Fitting a nanobody to the helical face of a NifU domain

A protein surface that mixes oily side chains with polar and charged ones poses a chemical problem: a binder must displace water from the first kind without leaving the others short of hydrogen-bond partners. The target here, a bacterial NIF system FeS cluster assembly NifU N-terminal domain-containing protein, presents such a surface, mostly on helices. The binder is a 118-residue nanobody. All structures and outcomes below are computed predictions, with no binding measurements behind them.

Target sequence: MATKLDEREVTGAEAEPFYGRMNDPTASASVRGPCGDEMEFYLVIANGVIEDVRYYTEGCGQTRSCGAAVARRAKGRTVLDALSINPREIIEAQECLPREGRHCAILAVTTLYRAIADYLLAP

Starting nanobody: ELQLVESGGGLVQAGGSLTVSCAASGFTSDIYIMHWSRQAPGKERELVATIISRGGTYYADTVKGRFTISRDNAKNTLYLQMNSLKPEDTAMYYCARIDLDGLAQPYWGQGTQVTVSG

Residues are numbered sequentially along each chain, without an antibody numbering scheme. In the starting model, all three binding loops, CDR1 to CDR3, meet the target. CDR1 lies against target Leu83, CDR2 against Leu80 and Leu120, and CDR3 along the helix running from Thr110 to Leu121. The framework adds contacts around target Ser84 and Pro87. Each candidate is built on, and compared with, the current lead, which at first is this starting design.

The short version for H35L with A104K: likely worse binding. In the current lead, CDR1 His35 hydrogen-bonds to the backbone of target Leu83, while CDR3 Ala104 bonds through its backbone to target Thr110 and rests against Arg114. Leucine cannot make the histidine's bond, and lysine would bring positive charge near the arginine. Either could hurt, but the candidate has no reliable bound model to show which.

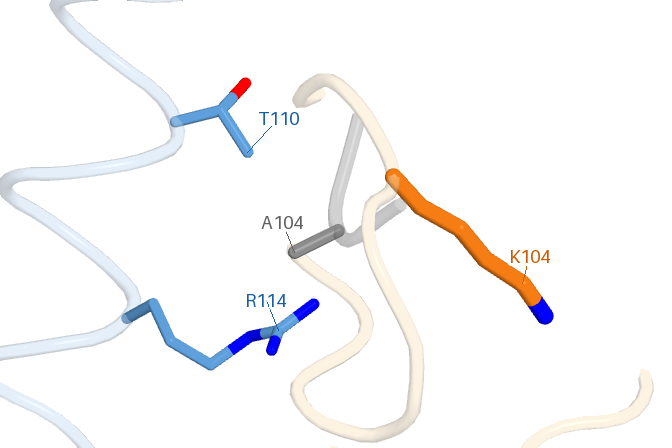
A104K overlaid on the earlier pose near target Thr110 and Arg114, with the old side chain gray, the new one orange and target residues blue. Dashes in these pictures mark polar contacts in a single prediction; the description keeps to bonds found in a majority of the models.

Y58L gives a large gain in predicted affinity and becomes the current lead. In CDR2, Tyr58 lies against target Leu80, whereas Leu58 settles against Val79 and Leu120, and the whole pose shifts. Binder Thr50 now meets target Leu80 and Leu83, and binder Ile52 takes over from Leu100 at target Ala117. The His35 hydrogen bond goes, as does a close approach of like charges between binder Arg45 and target Arg88. A smaller, wholly nonpolar side chain probably lets the nanobody seat better on this aliphatic patch.

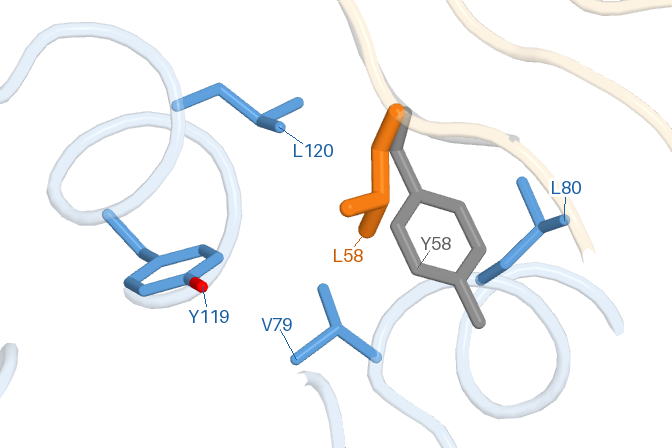
Y58L near target Val79, Leu80, Tyr119 and Leu120, with the old binder overlaid on the new pose.

In the calculations, I98V with L100I is predicted to weaken binding. Both CDR3 residues rest on target Tyr113 in the current lead. The shorter Val98 loses that contact, while Ile100 keeps it, retains its backbone hydrogen bond to target Arg114 and adds packing there. Binder Ala104 also leaves Tyr113, so poorer coverage of the ring is a plausible cost of the pair.

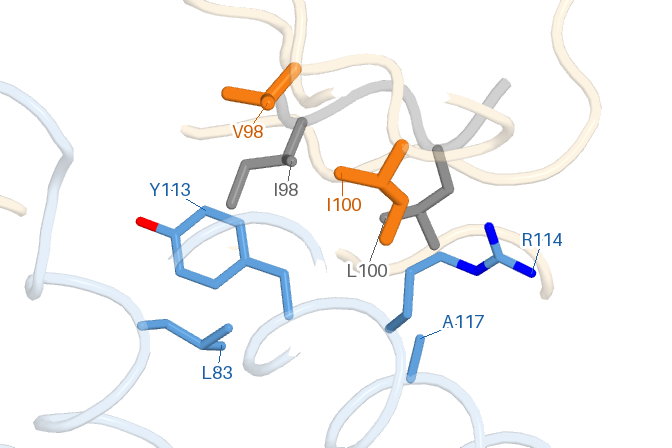
L100I and I98V beside target Leu83, Tyr113, Arg114 and Ala117.

With I98W on the binder, predicted binding is down against the current lead. Tryptophan keeps the contact with target Tyr113 and extends to Pro87 and Val109. Its neighbors rearrange, however: alongside some gains, binder Ile33 leaves target Leu83, binder Thr50 leaves Leu80, and binder Gly102 loses its backbone hydrogen bond to Arg114. The bulky ring may disturb more than it adds.

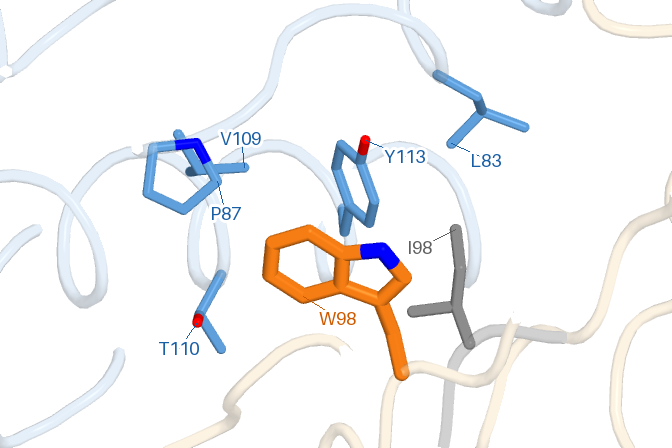
I98W among target Leu83, Pro87, Val109, Thr110 and Tyr113.

For I52Y with R54L, the verdict is likely far worse binding. CDR2 Ile52 nestles against target Ala117, Leu120 and Leu121, and binder Arg54 also leans on Leu121. The candidate cannot be placed with confidence. Tyrosine may be too large for the isoleucine's space, but its effect cannot be separated from the loss of the arginine.

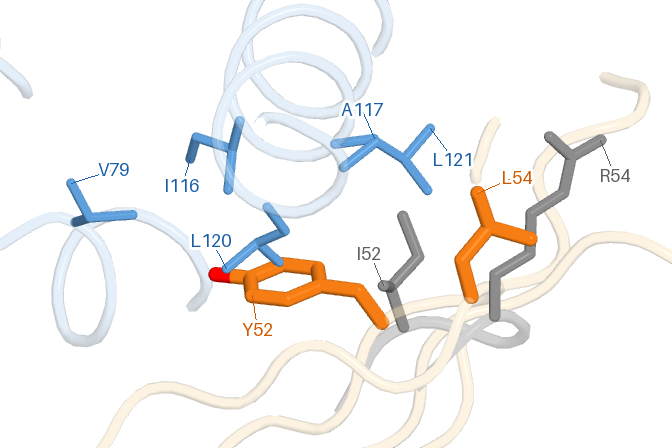
I52Y and R54L overlaid on the earlier pose near target Ala117, Leu120 and Leu121.

T50L with R54I brings a large loss of predicted affinity. In CDR2, Thr50 touches target Leu80 and Leu83, but Leu50 keeps only Leu80; Ile54 meets Leu121 as the arginine does. Binder Ile52, Leu103 and Ala104 each lose some packing too. Added hydrophobicity apparently does little good if the new shapes unsettle the rest of the interface.

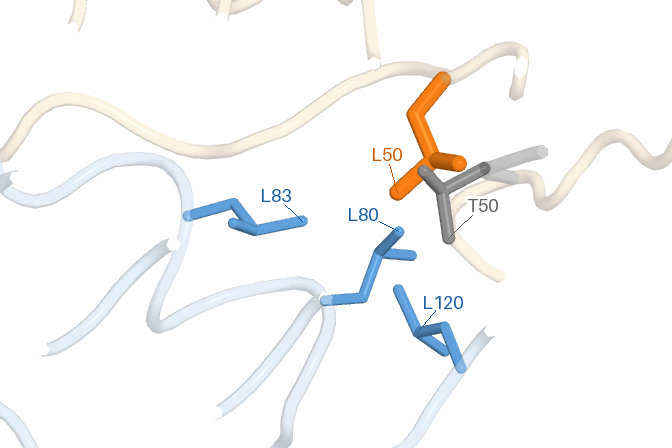
T50L beside target Leu80, Leu83 and Leu120.

G56F with L103I is computed to weaken binding greatly. CDR2 Gly56 only grazes target Leu120, while CDR3 Leu103 fits against Pro34, in a target loop, and the helical Ile106 and Thr110. No dependable pose emerges for the candidate. A ring in place of glycine could crowd the interface, and isoleucine, which branches closer to the backbone than leucine, could fit poorly.

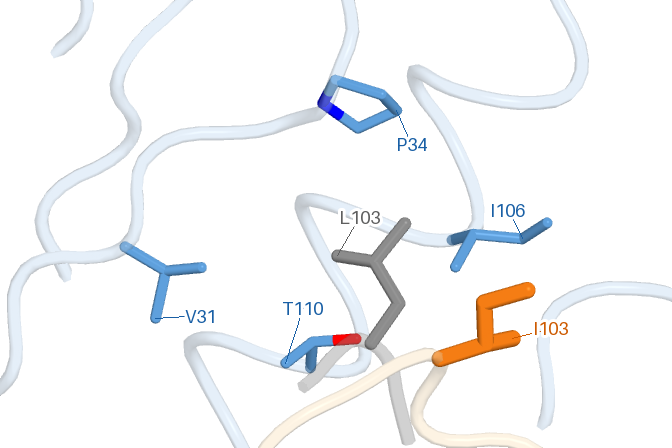
L103I near target Val31, Pro34, Ile106 and Thr110.

I33L on the binder leaves predicted binding about level with the current lead. CDR1 Ile33 rests on target Leu83, whereas Leu33 only brushes Leu83 and Leu120. At target Arg114, packing from binder Leu100 appears and the hydrogen bond from Gly102 disappears. These changes seem to offset one another, and the replacement is not kept.

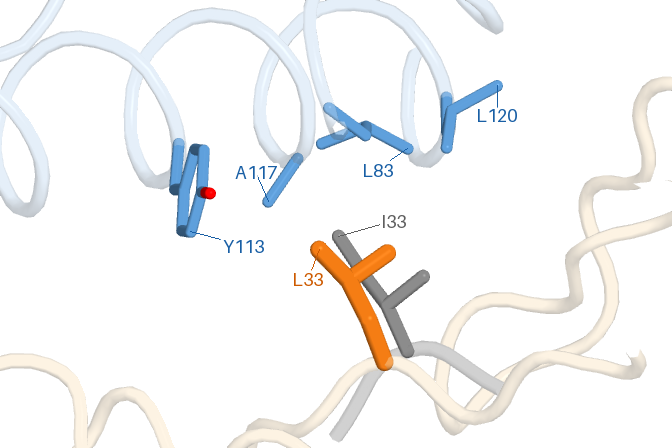
I33L among target Leu83, Tyr113, Ala117 and Leu120.

The short version for L58I with L103V: likely much worse binding. Binder Leu58 sits on target Val79 and Leu120, and binder Leu103 on Pro34, Ile106 and Thr110. Both replacements move the side-chain branch toward the backbone, and valine also shortens the reach. Without a trustworthy pose, this pair alone cannot show which matters.

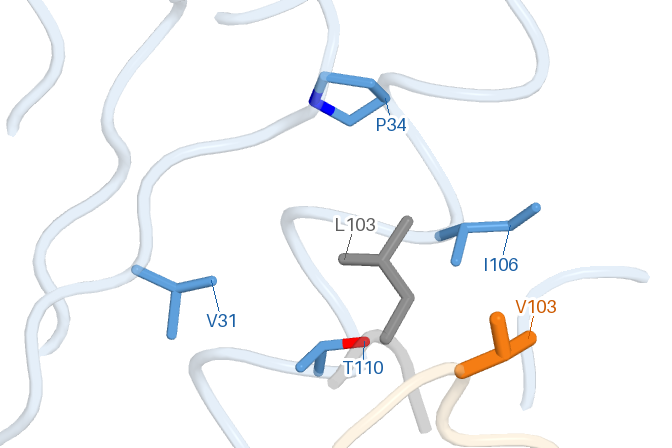
L103V overlaid on the earlier pose near target Val31, Pro34, Ile106 and Thr110.

I33L with P106F yields a gain in predicted affinity, and both are carried forward. CDR3 Pro106 has no lasting target contact, but Phe106 reaches target Pro87 and Tyr113, whose rings offer good surfaces for an aromatic side chain. Binder Leu33 holds the contact with Leu83, though some contacts slip elsewhere. Since I33L alone changes little on the same background, the phenylalanine probably supplies the gain, perhaps with help from Leu33.

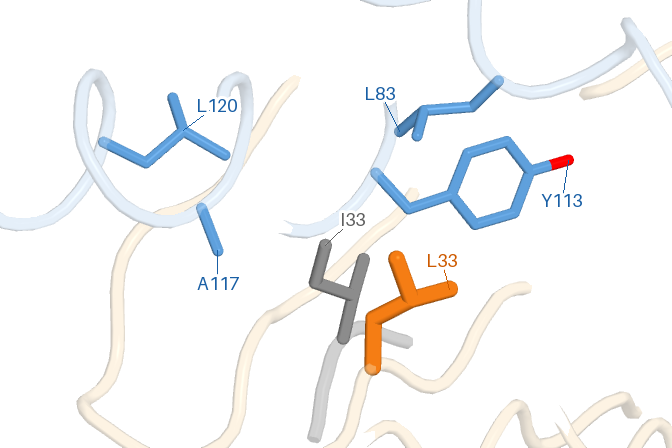
I33L in this candidate, beside target Leu83, Tyr113, Ala117 and Leu120.

Modelling predicts that D101Y, G102L and L103H together weaken binding sharply. In CDR3, Asp101 skims target Arg114, and Tyr101 forms a backbone hydrogen bond to it. Leu102, like the glycine, makes only glancing contact. Binder His103 keeps target Pro34 and Ile106 but trades Leu107 for Thr110. These contacts do not explain so large a drop; lost negative charge, lost glycine flexibility and a polar ring in an oily site are all possible causes.

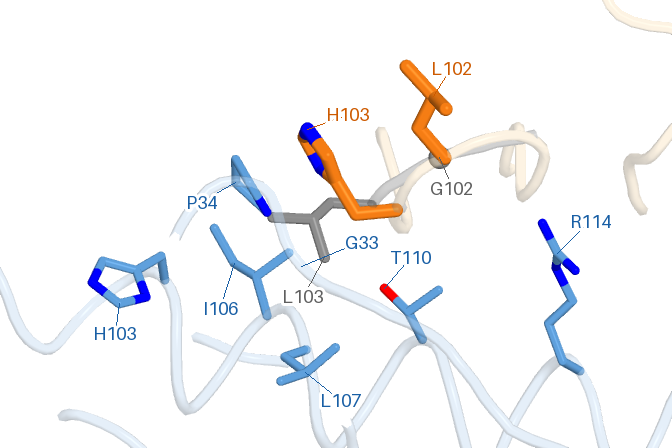
L103H and G102L near target Pro34, Ile106, Leu107, Thr110 and Arg114.

With L58I alone, expected binding is flat against the current lead, which keeps its leucine. Both isomers touch target Val79, Leu80 and Leu120, so this patch seems to accept either. That points toward L103V as the trouble in the earlier pair, although the lead has since changed.

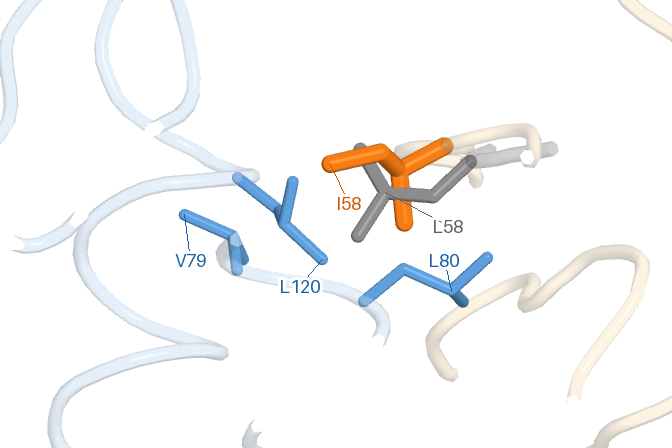
L58I against target Val79, Leu80 and Leu120.

For I31V, G56D and L103F together, the likely result is far worse binding. CDR1 Ile31 lies against target Arg114, a contact that Val31 loses. Binder Asp56 puts a charge at the edge of target Leu120 and Leu121, where glycine has none. Binder Phe103 keeps the leucine's partners and adds target Gly33. Lost packing, misplaced charge and extra bulk could each contribute.

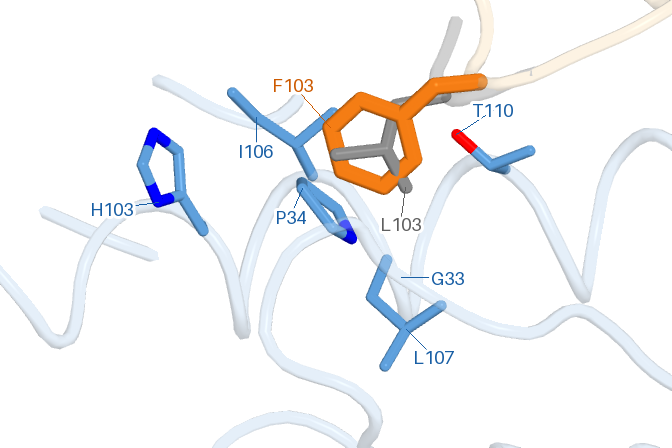
L103F near target Gly33, Pro34, Ile106 and Leu107.

I31N, I52N and Q105T together give rough parity in predicted affinity and are not kept. Binder Asn31 loosens the contact with target Arg114. Binder Asn52 gives up target Leu121 but keeps Leu120 and hydrogen-bonds to the backbone of Ala117. CDR3 position 105 has no stable contact either way. Binder Asp101 and Gly102 gain backbone bonds to Arg114, so new polar interactions may repay the lost packing.

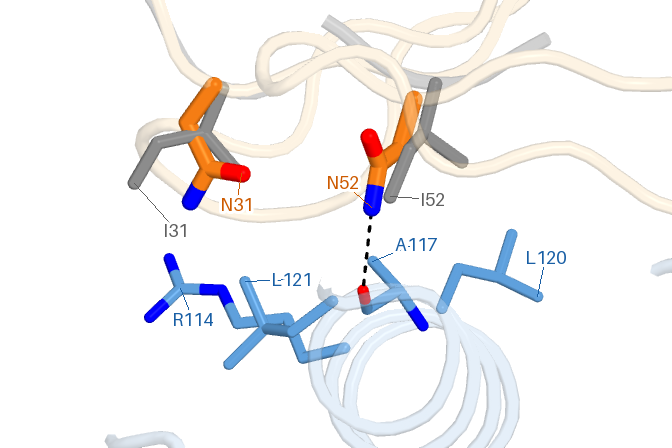
I52N and I31N beside target Arg114, Ala117, Leu120 and Leu121.

On its own, L103F is predicted to weaken binding. The ring retains the leucine's contacts with target Pro34, Ile106 and Leu107 and adds target Gly33 and His103, so lost contacts are not the explanation. Leucine may simply match this space better. The drop is milder than with I31V and G56D included, suggesting that one or both add a cost.

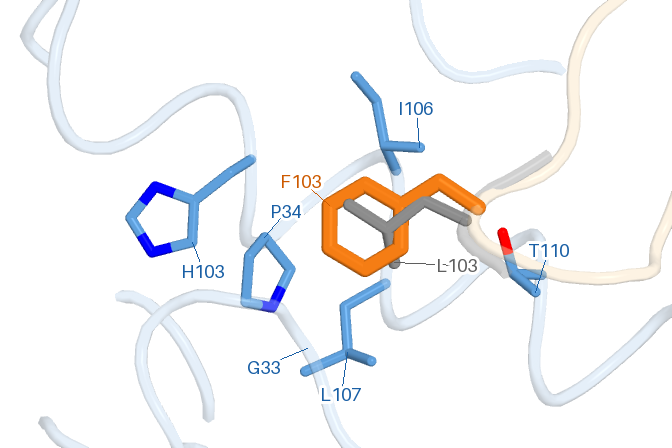
L103F among target Gly33, Pro34, His103, Ile106, Leu107 and Thr110.

A104N on the binder takes predicted binding below the current lead. Like alanine, Asn104 rests on target Thr110 and bonds to it through the backbone, and it also reaches Tyr113. Binder Leu100 loses its packing on target Arg114, while other packing appears. The contacts give no clear cause, though partly burying an amide without a partner could be costly.

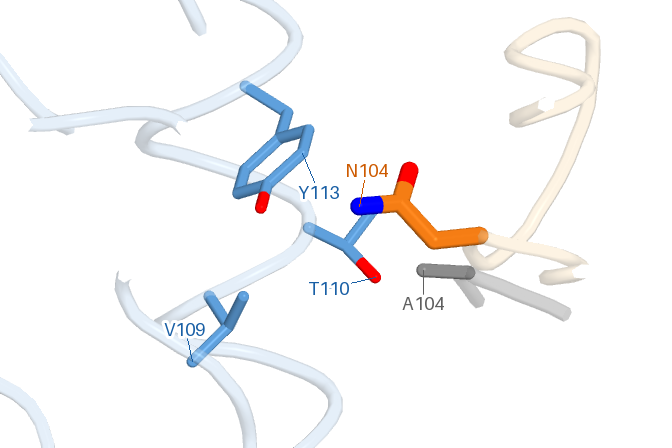
A104N beside target Val109, Thr110 and Tyr113.

The short version for I31F, T50S and R54K: likely better binding, and all three enter the current lead. Binder Phe31 keeps the isoleucine's contact with target Arg114 and extends to Ala117. Ser50 touches target Leu80 and Leu83 more lightly than threonine, and Lys54 stays on Leu121. Binder Ile52 regains target Ala117, and binder Leu103 regains Thr110. Better coverage of this helix may explain the gain, but no single replacement can claim it.

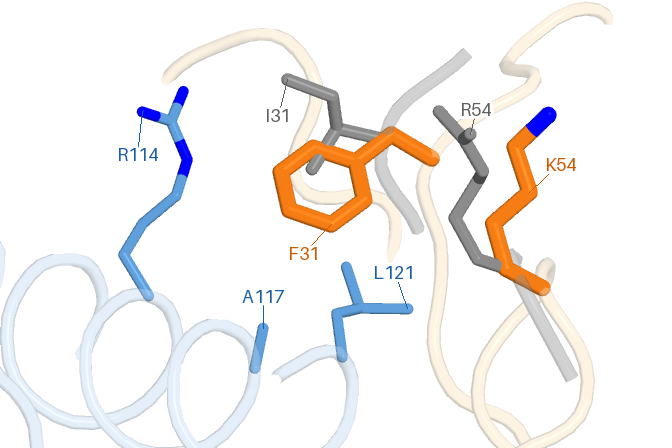
I31F and R54K near target Arg114, Ala117 and Leu121.

Y59N leaves predicted affinity about the same and is not adopted. Tyrosine and asparagine at this CDR2 position both merely graze target Leu80, which probably explains the indifference. Binder Lys54 loses its contact with target Leu121 at no evident cost.

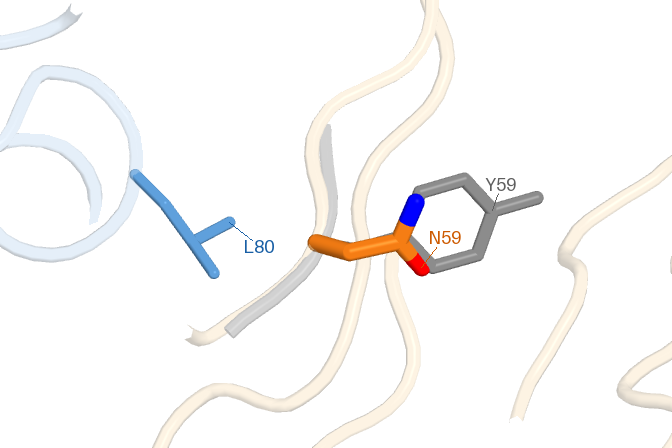
Y59N beside target Leu80.

The best design overall carries I31F, I33L, T50S, R54K, Y58L and P106F. Its interface is modelled with confidence, and it is predicted to bind far better than the start.

Final nanobody: ELQLVESGGGLVQAGGSLTVSCAASGFTSDFYLMHWSRQAPGKERELVASIISKGGTLYADTVKGRFTISRDNAKNTLYLQMNSLKPEDTAMYYCARIDLDGLAQFYWGQGTQVTVSG

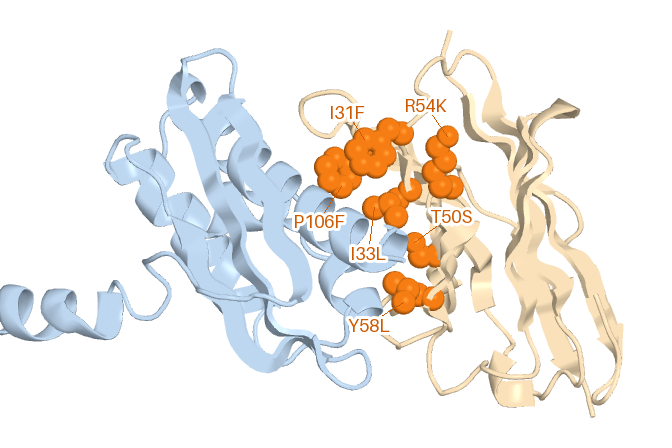
The whole final complex, with the target pale blue, the binder pale orange and side chains that differ from the start as orange spheres.

The predictions favor a binder that covers this target's helices with nonpolar side chains of well-matched size. Binder position 58 suits leucine or isoleucine, against target Val79, Leu80 and Leu120. Binder Ile98, Leu100 and Phe106 gather around target Tyr113, and binder Leu103 fits against target Pro34, Ile106, Leu107 and Thr110. Backbone hydrogen bonds from binder Leu100 and the small Ala104 engage target Arg114 and Thr110, respectively. Binder Phe31, favored in company with Ser50 and Lys54, covers target Arg114 and Ala117 alongside binder Ile52, where a hydrogen-bonding asparagine is also tolerated in one combination.

The predictions disfavor tyrosine at binder position 58, tryptophan at 98, phenylalanine at 103 and asparagine at 104. Every candidate that replaces Leu103 or Gly56 fares worse, although most carry other replacements as well. Extra bulk is favored where it appears to reach uncovered target surface, as at position 106, and is best avoided where a smaller side chain already fits.